Q: How does a binder grip helices whose greasy leucines and isoleucines lie among charged and polar side chains? That is the problem posed by the flagellar biosynthesis protein FlgN from Alteromonadaceae.

Target sequence: MNQANELLDQQAEQLTSLGDLLQAELDAYKQRNTDKILDTAEAKQALLIKIQALDQSIAQLENLDELKQSESFQASVDAINHQLKEIKVQSAINERVIRTSLNNVTRLKQSILSLKNADSMTYDKQGQAKTQTLGKGIKA

Starting minibinder: LNLLLQLIIRRLRRTTELQFEIIKEVKSAAKYTGGGSPDTVSFFFNFAFSDDGDDDDDDFFDAADDDDDDYLDYFDDD

Predicted structure:
Amino acid sequence: MNQANELLDQQAEQLTSLGDLLQAELDAYKQRNTDKILDTAEAKQALLIKIQALDQSIAQLENLDELKQSESFQASVDAINHQLKEIKVQSAINERVIRTSLNNVTRLKQSILSLKNADSMTYDKQGQAKTQTLGKGIKA
Amino acid sequence: LNLLLQLIIRRLRRTTELQFEIIKEVKSAAKYTGGGSPDTVSFFFNFAFSDDGDDDDDDFFDAADDDDDDYLDYFDDD
Repeated sequence: MNQANELLDQQAEQLTSLGDLLQAELDAYKQRNTDKILDTAEAKQALLIKIQALDQSIAQLENLDELKQSESFQASVDAINHQLKEIKVQSAINERVIRTSLNNVTRLKQSILSLKNADSMTYDKQGQAKTQTLGKGIKA
Repeated sequence: LNLLLQLIIRRLRRTTELQFEIIKEVKSAAKYTGGGSPDTVSFFFNFAFSDDGDDDDDDFFDAADDDDDDYLDYFDDD
């Protein structure tokens, strides 16, 4: 009982840190700061490992079936589930921003490649347009 | 054991992979224009985000709406 409450308290603290980290992650995209995006991604990866490990420790408690019937345990789990619902909402917002950002960067890169191919076409010039549009080894 | 937690962990791990891919793509794009200096990387990220980023604060986050996300069935299917 005492160990179970400690593990649930730790998980609640880790989930609070995760919520804060997700907000910092979103802010990093709003600021368009690649260094912060990388830092928050690394921190998130490390925190998820800790959260999953603690969930496994909770699942391996010897008297888990008895604990599930405890009002104290149920209240702590309910609080954690509430935190998880809030985190789910924030994670969906962040995912949309992340996917949009990836699409935008990918399109920008492709546009830059098209400009470089046009420059190469300009140097080659004269009737070779089709052979250069795909960027295959047709161009010089 | 908590199905909601497992869903969240899976989503966050996948988005973390996408974030690393974003960094790789930004560095790759900067390489084509100037050898990948930090200023060039930051410039491309800002440029890509500012023109097509209709997800600014004023987009209201209405697509996800803070009321409906408890019922992920809508977004998971679509």

A: It must cover the hydrophobic patches while giving nearby polar groups partners. Every structure and outcome here is computed, and none is measured.

Q: Each candidate alters the best design so far. Binder Phe49, in the second helix, rests on target Tyr29, Lys30 and Val97. Is the binder improved by Phe49 to Met?

A: It appears so, and the swap is kept. Met49 lies against target Arg32 and Ser101, perhaps reaching a spot that suits a flexible chain better than a rigid ring.

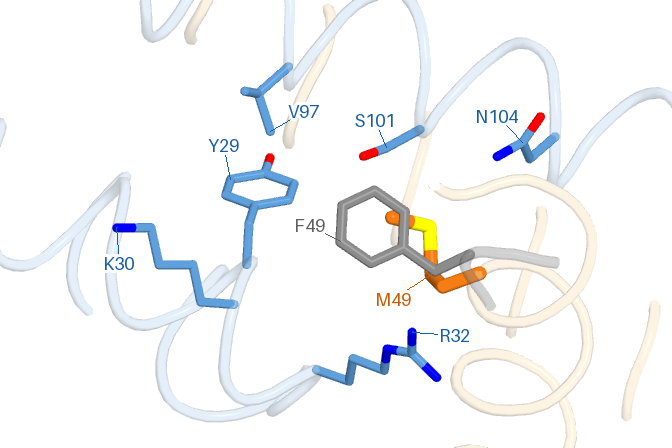
Phe49 to Met near target Tyr29, Arg32 and Ser101, with the old side chain gray, the new orange and the target blue. The close-ups each come from a single predicted structure, whose polar contacts are dashed; the text counts only contacts that most of the models share.

Q: Binder Glu25 forms a salt bridge with target Lys109, and Ser50 grazes target Arg32. Is binding enhanced by Glu25 to Gln with Ser50 to Tyr?

A: No, it is predicted to be essentially unaltered. Gln25 hydrogen-bonds to Lys109 and Tyr50 only grazes Arg32, so the salt bridge seems dispensable.

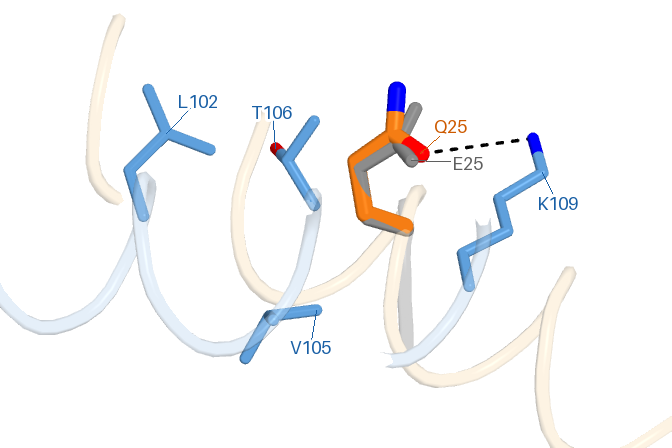
Glu25 to Gln beside target Lys109.

Q: Leu12, in the binder's first helix, nestles among target Leu18, Leu22, Lys44, Leu48 and Ser91. Does Leu12 to Ala leave binding intact?

A: Yes, essentially untouched in the prediction. Ala12 retains only Leu48, and the contacts don't explain why that costs so little. Leu12 stays.

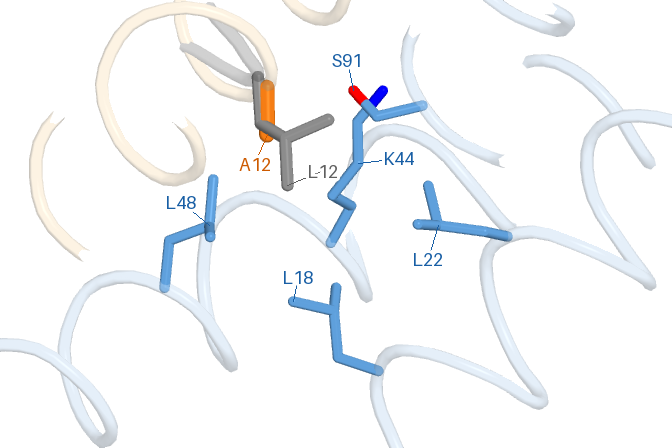
Leu12 to Ala among target Leu18, Leu22 and Leu48.

Q: Binder Glu25 pairs with target Lys109, and Val26 touches target Val105. Do Glu25 to Gly and Val26 to Tyr improve the design?

A: It appears not; nothing much changes. The binder shifts, Gly25 loses the salt bridge, and Tyr26 covers target Val105 and Leu108. Gains and losses may cancel.

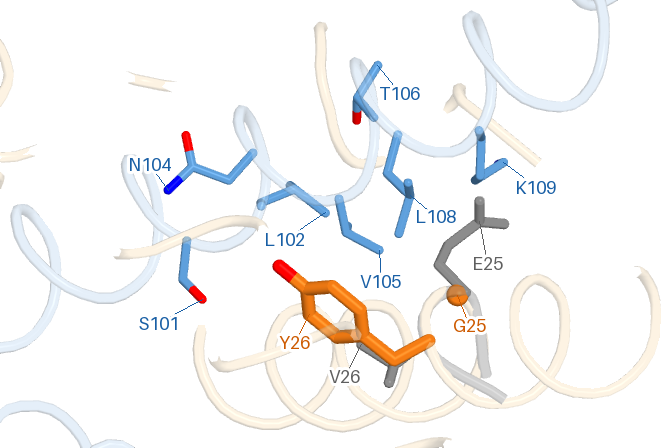
Glu25 to Gly and Val26 to Tyr near target Val105, Leu108 and Lys109.

Q: In the binder's second helix, Phe44 covers target Leu108 and Ile112, and Ala48 meets target Val105 and Leu108. Is binding enhanced by Phe44 to Val with Ala48 to Asp?

A: No, predicted binding is diminished. The pose moves, Val44 touches Val105 and Leu108 but misses Ile112, and Asp48 finds no steady partner. Either a smaller side chain or a charge beside this greasy patch could be responsible.

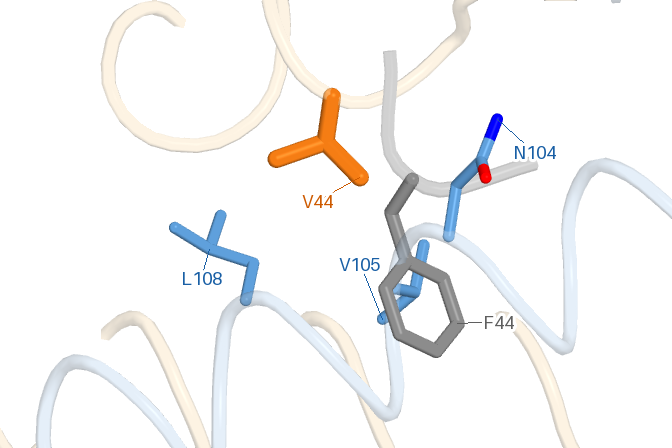
Phe44 to Val near target Val105 and Leu108, with the old binder laid onto the new pose.

Q: Binder Ile8 sits against target Leu84, Ile87 and Lys88, and Met49 against target Arg32 and Ser101. Does Ile8 to Tyr with Met49 to His leave binding intact?

A: No, it severely impairs predicted binding. His49 keeps its neighbours and hydrogen-bonds to Ser101, but Tyr8 holds only Lys88, and binder Leu4 loses target Leu84. Poorer hydrophobic packing is a plausible cause, though neither swap is isolated.

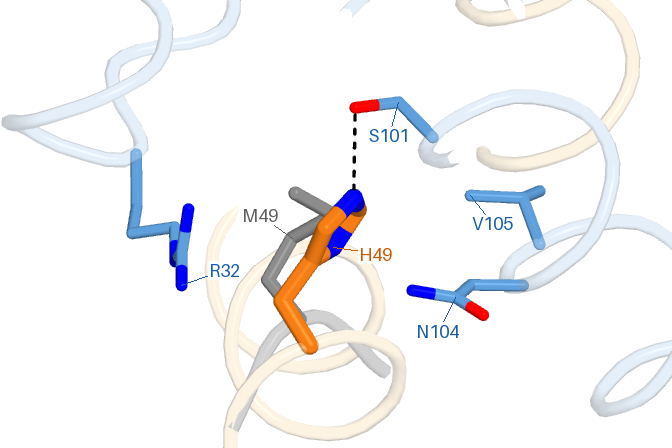
Met49 to His beside target Arg32 and Ser101.

Q: Leu1, at the binder's tip, brushes target Asp55. Is the binder improved by Leu1 to Ile?

A: It appears not; binding worsens. Ile1 brushes target Asp55 and Ala59, contacts too faint to explain the decline.

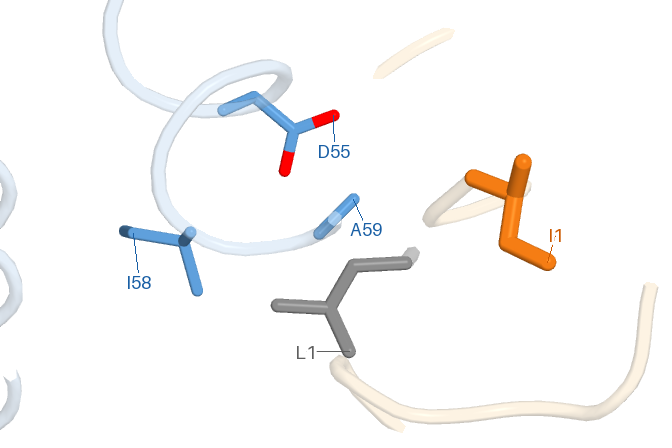
Leu1 to Ile near target Asp55 and Ala59.

Q: Binder Ser42 hardly reaches target Thr34, and Phe75, in a loop, has no steady partner. Is binding enhanced by Ser42 to Gln with Phe75 to Tyr?

A: Yes, predicted binding is enhanced, and both carry forward. In a shifted pose, Gln42 hydrogen-bonds to target Thr34 and to the backbone of Arg32 and Thr34, while Tyr75 remains unengaged. The longer amide probably bridges a gap serine cannot, although the pair shares the credit.

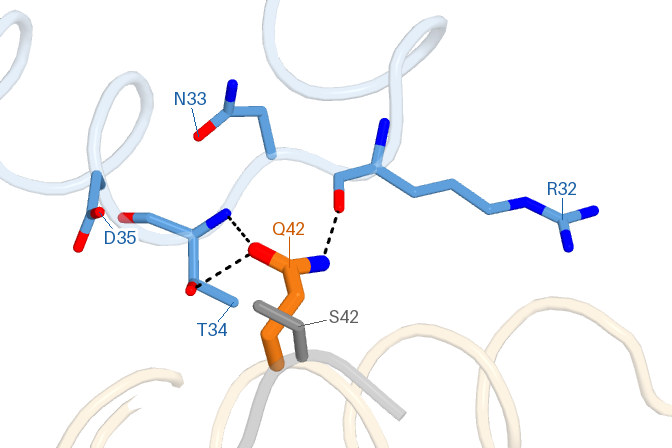
Ser42 to Gln beside target Arg32 and Thr34.

Q: Binder Ile8 now touches target Leu84 and Lys88, while the binder's Leu18 lies on target Ile98, Arg99 and Leu102. Does Ile8 to Met with Leu18 to Ile leave binding intact?

A: No, it impairs modelled binding. Ile18 keeps the same partners. Met8 reaches target Leu18, Leu84 and Ile87 but leaves Lys88, and binder Arg11 loses its hydrogen bond to target Ser91. Side-chain shape may matter here as well as greasiness.

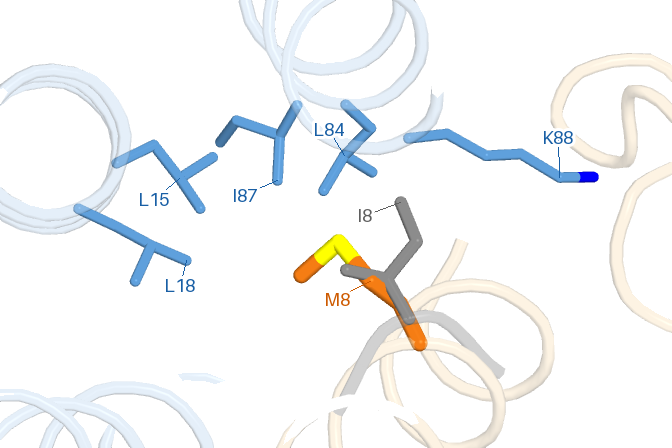
Ile8 to Met among target Leu18, Leu84, Ile87 and Lys88.

Q: In the binder's loop region, Phe61 leans on target Arg96, and Leu72 has no lasting target contact. Do Phe61 to Asp and Leu72 to Ser improve things?

A: It appears not; binding worsens. Neither new residue engages the target. The ring's packing against arginine may be missed, and aspartate forms no salt bridge in its place.

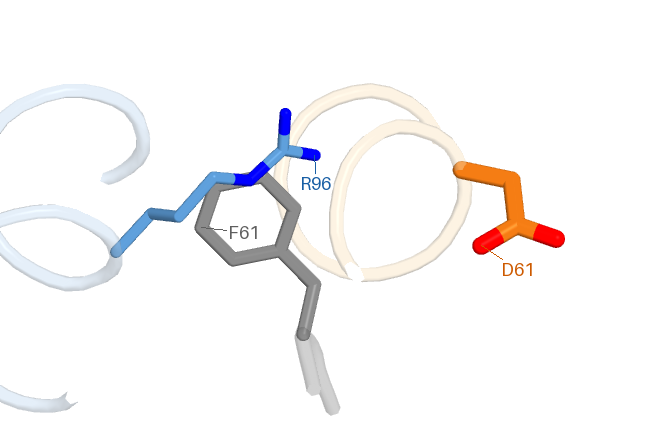
Phe61 to Asp near target Arg96, with the old binder laid onto the new pose.

Q: Binder Leu1 now rests on target Asp55 and Gln56, and Tyr32, late in the first helix, on target Leu113. Is binding enhanced by Leu1 to Met with Tyr32 to Leu?

A: Yes, the prediction improves, and both are kept. Met1 only skims the target, but Leu32 fits against target Ile112, Leu113 and Lys116, with a backbone hydrogen bond to Lys116. Binder Tyr75 also settles on target Asp55 and Ile58, so either region could supply the gain.

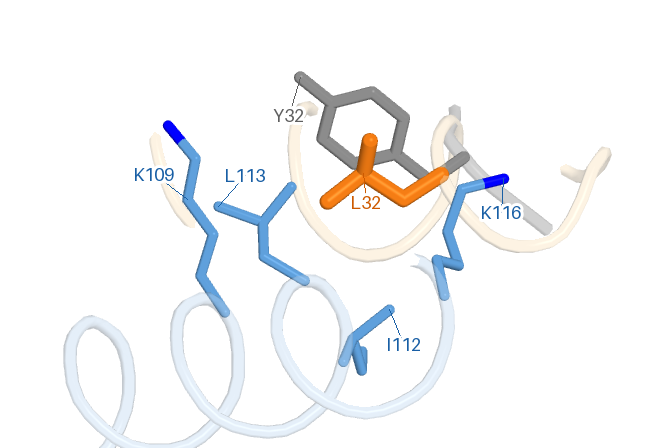
Tyr32 to Leu beside target Ile112, Leu113 and Lys116.

Q: Binder Gln6 hydrogen-bonds to target Gln52 and Asp55, and Glu21 touches target Leu102. Does Gln6 to Tyr with Glu21 to Gln leave binding intact?

A: Yes, essentially untouched as modelled. Tyr6 loses those bonds, and Gln21 stays on Leu102. Extra packing along the first helix may compensate. Neither swap is retained.

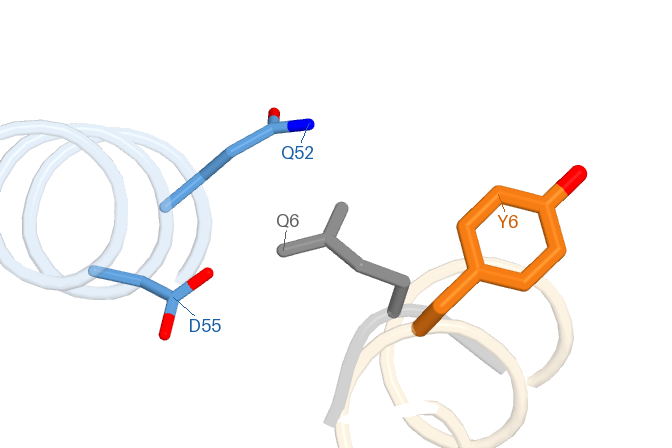
Gln6 to Tyr near target Gln52 and Asp55.

Q: Binder Thr33 contacts target Ile112, while Asp73 has no steady partner. Is the binder improved by Thr33 to Arg with Asp73 to Glu?

A: It appears not; the prediction holds level. Arg33 keeps Ile112 and reaches target Ile138, while Glu73 stays free. The added contact may be too peripheral to matter.

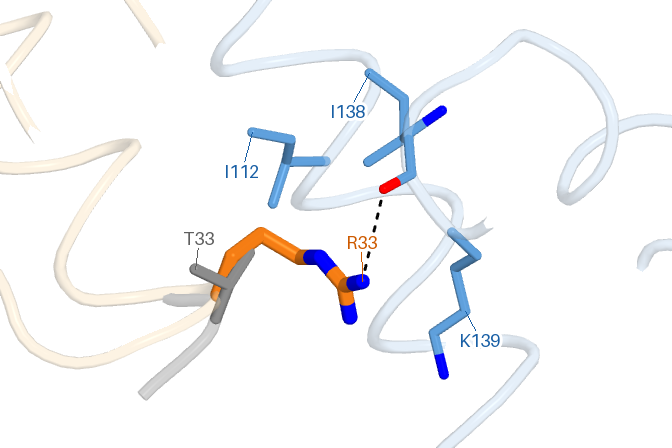
Thr33 to Arg near target Ile112 and Ile138.

Q: Binder Ala48 tucks against target Asn104, Val105 and Leu108, and Asp56 forms a salt bridge with target Arg107. Is binding enhanced by Ala48 to Trp with Asp56 to Trp?

A: No, computed binding is diminished. Trp48 adds target Ser101, and Trp56 trades the salt bridge for target Val97. Crowding at position 48 or the lost charge pair could outweigh the new packing.

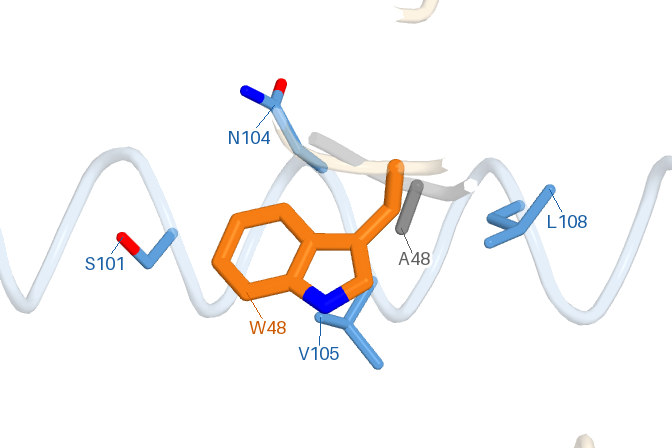
Ala48 to Trp among target Ser101, Asn104, Val105 and Leu108.

Q: Binder Thr33 still meets target Ile112. Does Thr33 to Leu leave binding intact?

A: Yes, predicted binding is essentially untouched. Leu33 also rests on Ile112, suggesting a position that accepts varied chemistry.

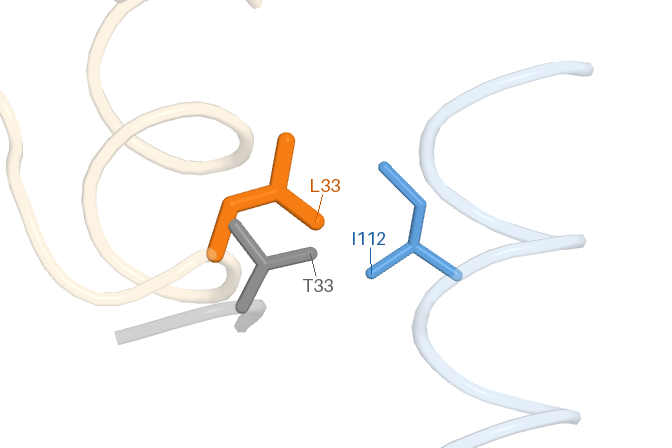
Thr33 to Leu beside target Ile112.

Q: Binder Val26 lies on target Val105, and Ser50 grazes target Arg32. Do Val26 to Ala and Ser50 to Asp improve the design?

A: It appears not; nothing much changes. Ala26 nearly loses Val105, while Asp50 forms a salt bridge with Arg32. The effects may offset, or both may be minor.

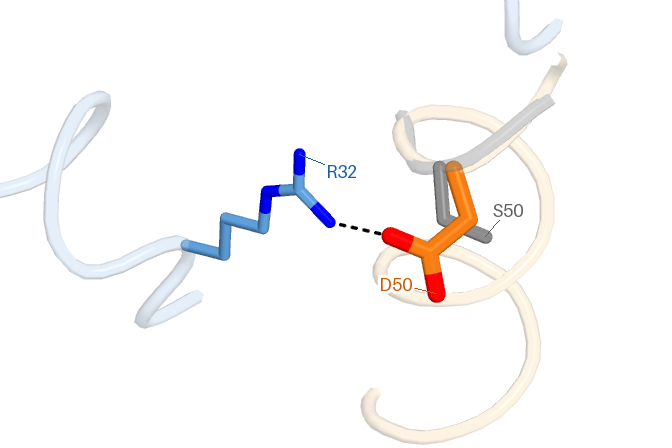
Ser50 to Asp beside target Arg32.

Q: Which design comes out best overall?

A: The one carrying Met1, Leu32, Gln42, Met49 and Tyr75. Its predicted binding is far better than the start's, with a confidently modelled interface.

Final sequence: MNLLLQLIIRRLRRTTELQFEIIKEVKSAAKLTGGGSPDTVQFFFNFAMSDDGDDDDDDFFDAADDDDDDYLDYYDDD

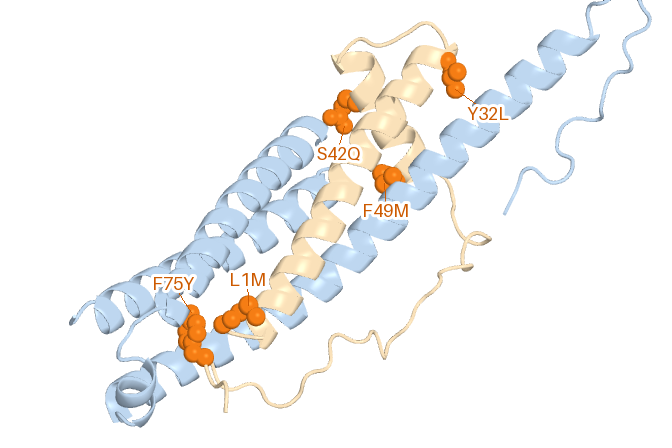
The whole final complex, with the target pale blue, the binder pale orange and the changed side chains as orange spheres.

Q: What does this target want from a binder?

A: The predictions favor a long helix with a hydrophobic face: binder Leu5 and Ile8 on target Leu84, and binder Leu18 and Ile22 on target Ile98 and Leu102. Polar partners accompany them, with binder Arg11 at target Glu95 and Gln19 at target Glu25, Tyr29 and Lys44. Several of these are never varied, so their roles are inferred from contacts.

On the second helix, the predictions favor flexible Met49 near target Ser101. Paired swaps also point to aromatic Phe44 and small Ala48 over target Leu108, and the Gln42 amide at target Thr34. Elsewhere they support aliphatic Leu32 by target Leu113, Tyr75 at target Asp55 and the Phe61 ring on target Arg96.

Binder positions 12, 25, 26, 33 and 50 look tolerant. The predictions disfavor isoleucine at position 1 and, on evidence from pairs alone, replacing Ile8 with tyrosine or methionine, putting charge or bulk at 48, and giving up Phe44, Asp56 or Phe61.